User: The site on the flagellar secretion chaperone FliS from Erwiniaceae mixes greasy helical surfaces with glutamates and polar loops. How can a minibinder cover the former without stranding the latter away from water?

Target: MYSNDHLDGYDYLSADLERQVATATPHQLVLIMFSGLMDELVRAKSHIHAKRYEQKAHSINRCIDLLNALSSALNVEQGGELARSLASLYDYAVRCLYEASHQLSVDKITEVESLLTEIEAGWREMAV

Starting binder: MLTIREILEFLVKLMRRLAKASRERGLTEEQIEEVADAAALGLYFDALRKFGFTEEEIEEMWRP

In silico complex, binder last:
């Protein structure tokens, strides 16, 4: 929820985010990445509505990068069913976003947003 | 084979059970964060065993 539009082409939030990532625990990192995901999903929907298709592709690609990073952090070999289930969910979200980007489908983006909101709430409940 | 909706419901339920079990066990804030960190990597077994959960308690959390 940021309103500093005068920094077009420069993203102080990205610089602050990089510092937060450098000091984050694994759980904090997941929360930071989900916050970024939710922001970019909202931007992608806005870009589709405004027919800004290059900016839409950028936002979707950032979402996919964040989801792939979340998936890559999982220890599937030692994590058992939890790790496999999380990986399946993140992989499904990536596939849906590829489809949404190709189809210019706000509905598909909203479906991904709904999935991620439910799991994000779970992650937030695990801490204090 | 589970649907994506079933996987999501399982994950959310499991995460709530982990949070509840940690609080009921009386874990400190530092210990709760350690469980959350392990869960973030998909490694809930190691954290639960470290804090004295039995294999039966772990299996019960895993059930749909």
């Amino acid at each position: 929820m940021y309103s500093n539009d005068h920094l077009d082409g420069y993203d102080y939030l990205s610089a602050d985010l990089e510092r937060q990532v450098a000091t984050a625990t694994p759980h904090q990192l997941v929360l930071i990445m989900f916050s970024g995901l939710m922001d970019e999903l909202v931007r992608a929907k806005s870009h589709i509505h405004a027919k800004r298709y290059e900016q839409k592709a950028h936002s979707i690609n950032r979402c996919i990068d964040l989801l792939n990073a979340l998936s890559s952090a999982l220890n599937v070999e030692q994590g058992g069913e939890l790790a496999r289930s999380l990986a399946s969910l993140y992989d499904y979200a990536v596939r849906c976003l590829y489809e949404a980007s190709h189809q210019l489908s706000v509905d598909k983006i909203t479906e991904v947003e709904s999935l991620l909101t439910e799991i994000e709430a779970g992650w937030r409940e695990m801490a204090v | 084979m589970l649907t994506i909706r079933e996987i999501l419901e399982f994950l959310v339920k499991l995460m709530r059970r982990l949070a509840k079990a940690s609080r009921e066990r009386g874990l400190t804030e530092e210990q709760i964060e350690e469980v959350a960190d392990a869960a973030a990597l998909g490694l809930y077994f190691d954290a639960l065993r470290k804090f004295g959960f039995t294999e039966e308690e772990i299996e019960e959390m895993w059930r749909p």

Model: It has to match both shape and polarity. All structures and binding changes discussed here come from computation, not experiment.

User: Binder Tyr44 rests against target Leu82. What does Y44A do?

Model: The mutant ranks far higher and becomes the current lead. Ala44 only grazes Leu82, while binder Ile4 gains target Leu89. Removing the ring may let the binder settle better.

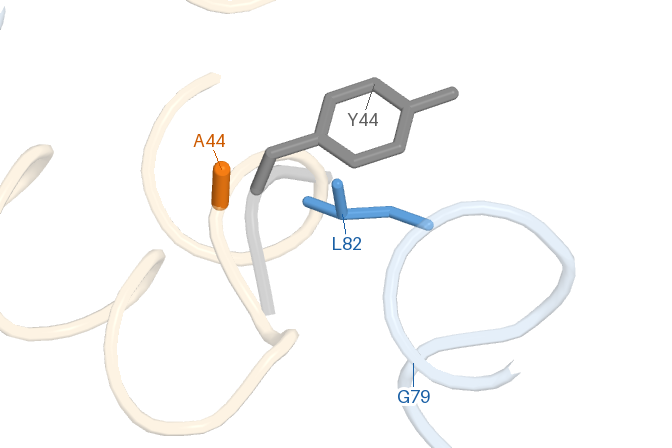
Y44A beside target Gly79 and Leu82, with the old side chain gray, the new one orange and target residues blue. The close-ups each come from a single predicted structure, whose polar contacts are dashed; a bond that most other predictions lack is treated as absent in the text.

User: And G42M? This loop glycine just brushes target Leu74, Gly79, Leu82 and Ala83.

Model: It ranks far lower, with no reliable placement of the binder. The loop probably needs glycine's small size or backbone freedom.

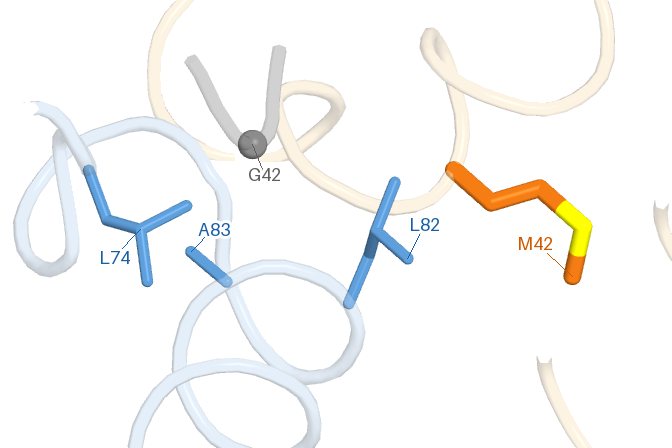
G42M overlaid on the earlier pose, with target Leu74, Leu82 and Ala83.

User: Binder Ala40 sits against target Pro26 and Trp123. How does A40L fare?

Model: Much lower, and the binding mode becomes uncertain. Leucine suits nonpolar neighbours but may be too large here.

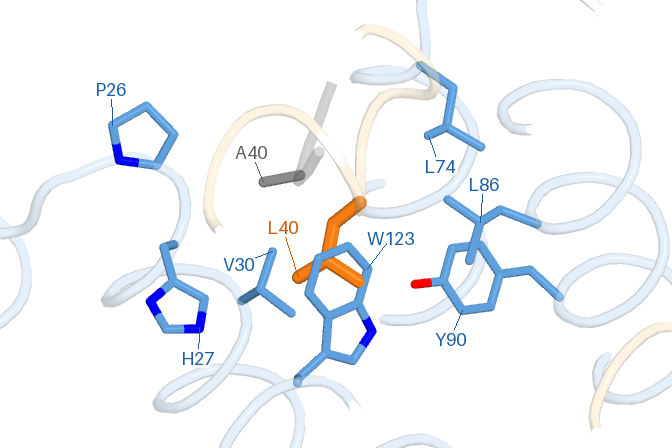
A40L overlaid on the earlier pose, near target Pro26, His27, Val30 and Trp123.

User: What about D37R? Binder Asp37 touches target Pro26 and hydrogen-bonds to Thr25 and the His27 backbone.

Model: The mutant ranks far lower and yields no trustworthy complex. Arginine is long and cannot accept hydrogen bonds as a carboxylate does, which likely removes an anchor.

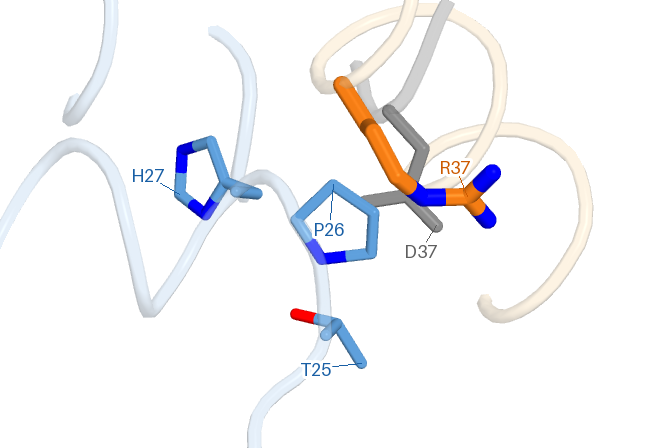
D37R with target Thr25, Pro26 and His27.

User: I4V/A40I changes binder Ile4, on target Leu89 and Tyr92, along with Ala40, on target Pro26 and Trp123. The result?

Model: The pair ranks lower. Val4 keeps only Tyr92, Ile40 meets target His27, Val30 and Trp123, and binder Asp37 loses its bond to target Thr25. Crowding at position 40 is plausible, though this pair cannot separate the mutations.

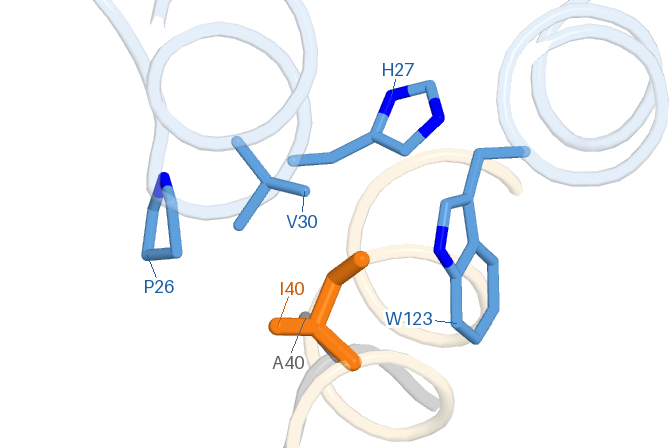
A40I among target Pro26, His27, Val30 and Trp123.

User: Binder Arg16 forms a salt bridge with target Glu125. What happens with R16G?

Model: The ranking hardly moves, so Arg16 stays. Gly16 scarcely reaches Glu125, and binder Phe45 picks up target Leu82. The bridge may add little, as is common near water.

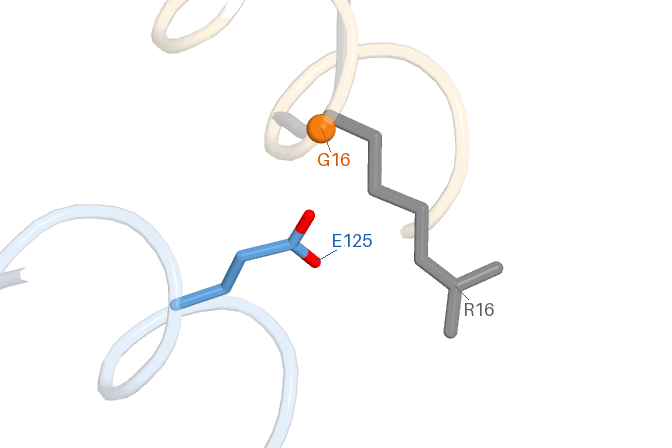
R16G beside target Glu125.

User: And L11T, where the leucine lies against target Ser85, Leu86 and Leu89?

Model: It ranks far higher and is carried forward. Thr11 hydrogen-bonds to Ser85 while still touching both leucines, so its hydroxyl and methyl seem suited to this mixed patch. Binder Phe45 gains target Gly80, while binder Ile4 and Trp62 leave target Leu89 and Leu82, respectively.

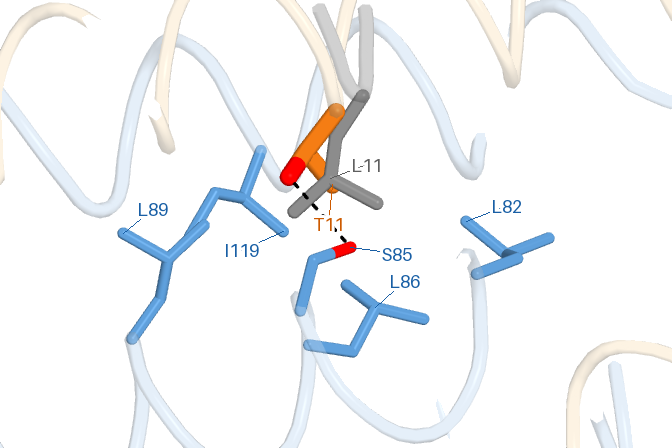
L11T with target Leu82, Ser85, Leu86, Leu89 and Ile119.

User: Binder Leu18 leans on target Met126. What does L18A do?

Model: This mutant ranks lower. Alanine hardly reaches the methionine, probably leaving greasy surface uncovered.

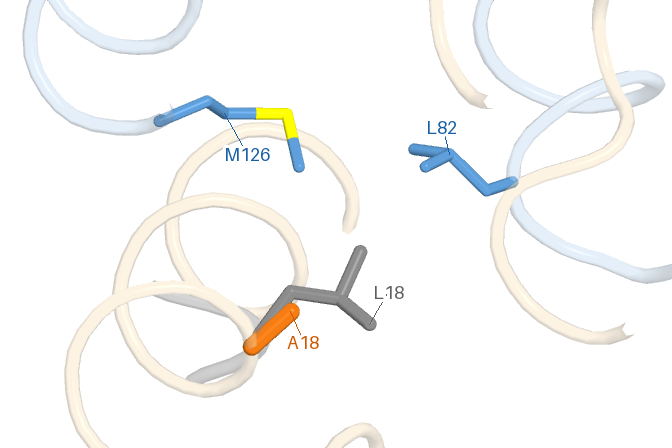
L18A near target Leu82 and Met126.

User: What if A40F replaces the alanine facing target Pro26 and Trp123?

Model: It falls far below the current lead, with no dependable docking arrangement. As with leucine, bulk is the likely cause.

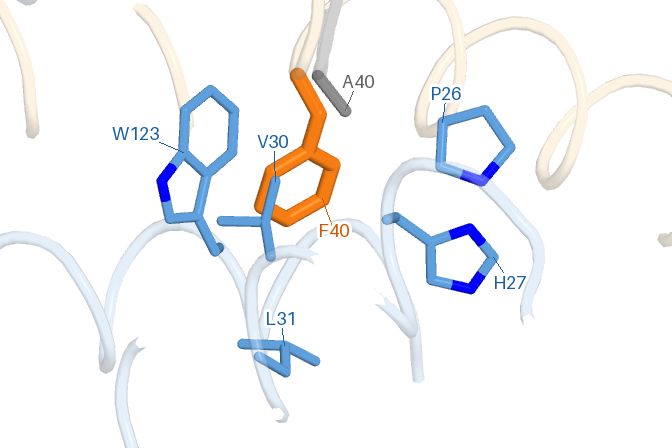
A40F among target Pro26, His27, Val30, Leu31 and Trp123.

User: Binder Met15 contacts target Gly122, Trp123 and Met126. How about M15F?

Model: It ranks much lower. Phe15 keeps those partners and adds target Leu82 and Leu86, but binder Thr11 loses its hydrogen bond, and binder Ala39 and Phe45 part from target Met126 and Gly80, respectively. A rigid ring may displace neighbours that flexible methionine accommodates.

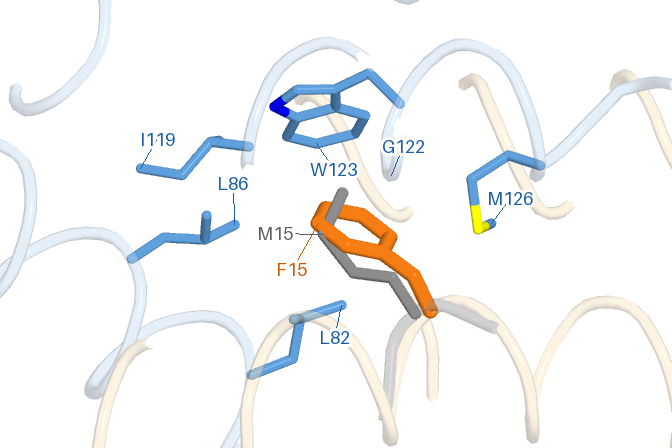
M15F with target Leu82, Leu86, Gly122, Trp123 and Met126.

User: In L14F/R16Y, the old leucine touches target Leu82 and the arginine pairs with target Glu125. Where does that land?

Model: Higher, and both mutations join the current lead. Phe14 stays on Leu82, while Tyr16 lies across target Ala121, Gly122 and Glu125. Binder Ala19 gains Glu125, and binder Glu29 and Ile32 reach target Val128. Broader coverage may explain it, but neither mutation can be credited alone. Binder Thr11 loses its hydrogen bond, so that bond appears dispensable.

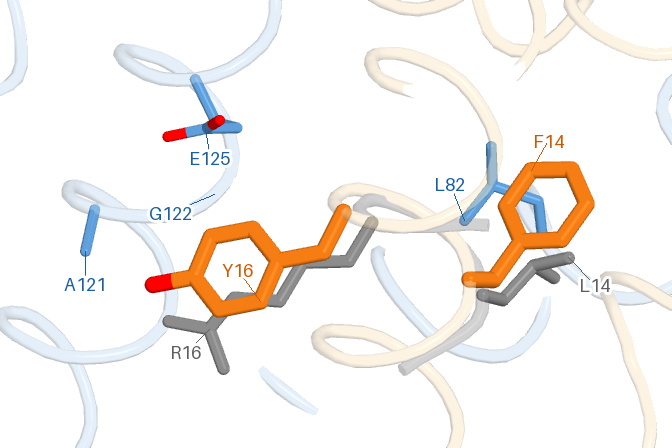
L14F/R16Y with target Leu82, Ala121, Gly122 and Glu125.

User: Binder Phe10 has no consistent target partner. What comes of F10R?

Model: The mutant ranks higher and takes over as the current lead. Arg10 only skims target Glu81, while binder Trp62 gains a hydrogen bond to it. Binder Leu41 trades target Pro26 for Ala73, and binder Arg23 loses a bond to the target's Glu125 backbone. Positive charge near a glutamate may help, though direct contact explains little.

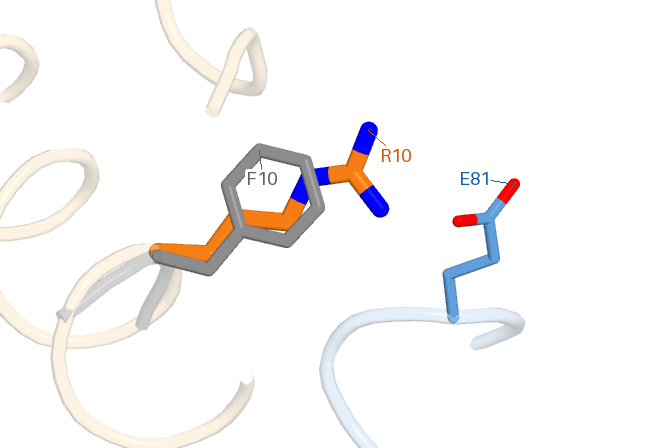
F10R near target Glu81.

User: And D37W, replacing the aspartate that holds target Thr25, Pro26 and the His27 backbone?

Model: That ranks far lower. Trp37 touches target Pro26 and Val30 without the hydrogen bonds. Among other shifts, binder Met15 loses target Met126. Together with D37R, this suggests a need for a compact acceptor where the target helix begins.

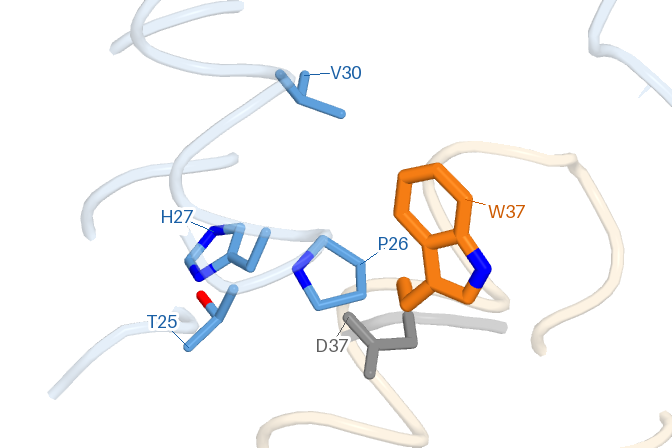
D37W with target Thr25, Pro26, His27 and Val30.

User: Binder Ile7 rests on target Ser85 and Leu89. What does I7E change?

Model: The rank is about level, so Ile7 remains. Glu7 keeps both contacts and hydrogen-bonds to target Ser85 and Ser88. The cost of drawing a carboxylate out of water may cancel those bonds.

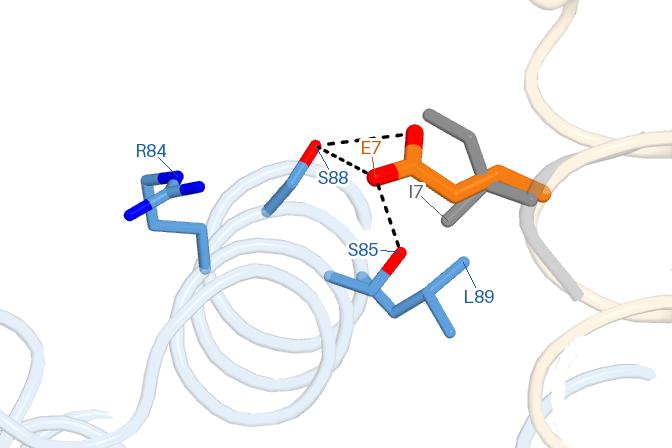
I7E with target Arg84, Ser85, Ser88 and Leu89.

User: How does A40F/L43A do? The alanine faces target Pro26 and Trp123, and the leucine meets target Asn75 and Gln78.

Model: It ranks lower. Phe40 contacts target His27, Val30, Leu31 and Trp123, while Ala43 merely brushes target Gly79. Binder Tyr16 loses target Ala121, and binder Glu29 and Ile32 leave target Val128. The ring finds a place here, perhaps by shifting the binder, but the mutations' effects are entangled.

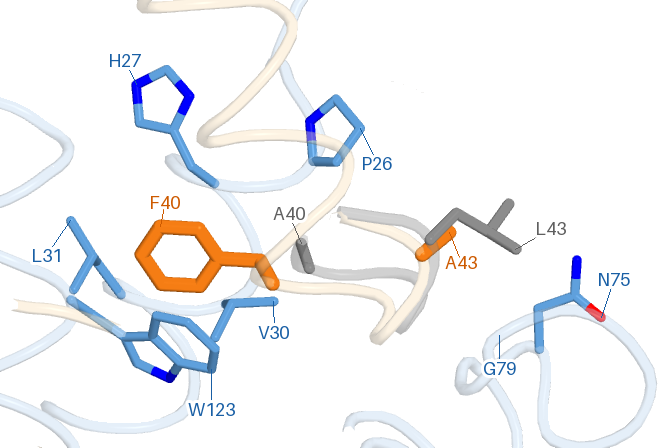
A40F/L43A near target His27, Val30, Asn75, Gly79 and Trp123.

User: What about I4V alone, with the isoleucine now touching just target Tyr92?

Model: It roughly ties with the current lead and is not kept. Valine still reaches Tyr92. That points to A40I as the liability in I4V/A40I, although the background differs.

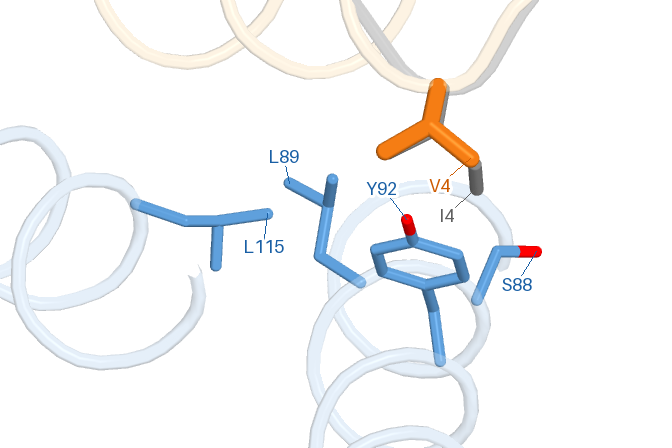
I4V with target Ser88, Leu89, Tyr92 and Leu115.

User: Binder Leu41 touches target Ala73 and bonds backbone to backbone with target Asn75. And L41T?

Model: There is no real change in rank, and Leu41 stays. Threonine gives up Ala73 but preserves the backbone hydrogen bond, which may matter more than the side chain.

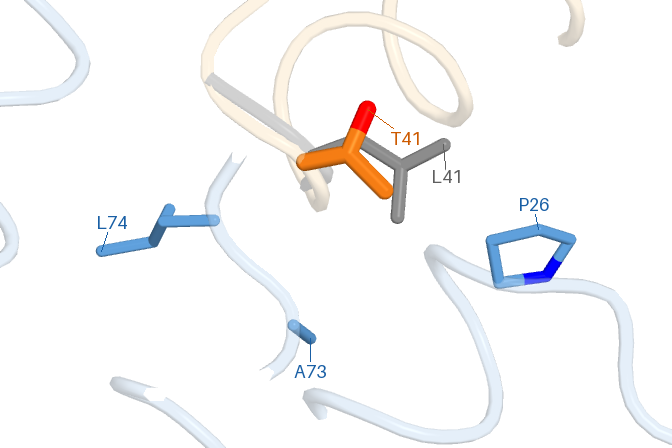
L41T near target Pro26, Ala73 and Leu74.

User: Binder Asp46 lightly contacts target Gln78. How does D46R compare?

Model: It ranks about the same and is not adopted. Arg46 hydrogen-bonds to Gln78, but ordering a long side chain may offset the benefit.

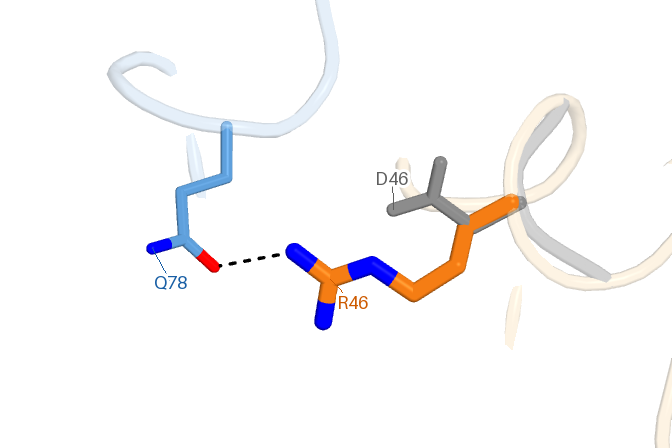
D46R beside target Gln78.

User: Which design is best overall?

Model: The one carrying F10R/L11T/L14F/R16Y/Y44A, which ranks far higher than the start and has a confidently predicted interface.

Final binder: MLTIREILERTVKFMYRLAKASRERGLTEEQIEEVADAAALGLAFDALRKFGFTEEEIEEMWRP

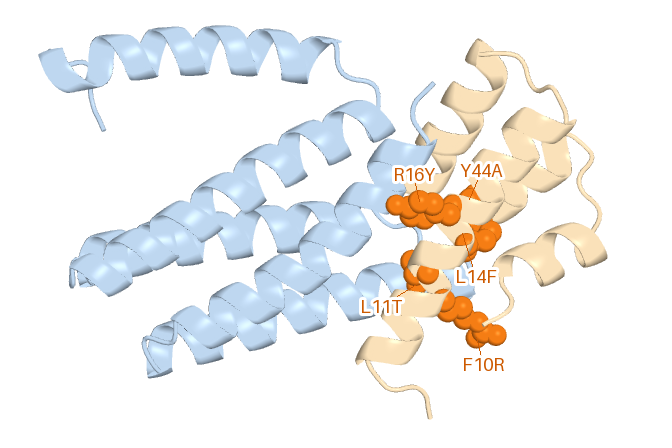
The final complex, with the target pale blue, the binder pale orange and side chains differing from the start as orange spheres.

User: So what does this target want from a binder?

Model: The predictions favor a mostly nonpolar face on the binder's first helix, with flexible Met15 against target Trp123 and Met126, Leu18 long enough to reach Met126, and small, partly polar Thr11 beside target Ser85 and Leu86. They also favor binder Phe14 and Tyr16 as a pair, and Arg10 near target Glu81. Binder Leu8 fills a hydrophobic patch and Arg5 pairs with target Glu118, though no mutant tests either.

Further along the binder, they favor Asp37 as an acceptor for target Thr25 and the His27 backbone, with small residues at Ala40, Gly42 and Ala44. They disfavor bulk at those binder positions, phenylalanine at 15 and trimming at 18. Binder positions 4, 7, 41 and 46 tolerate the changes tried, and an extra hydrogen bond alone need not improve predicted binding.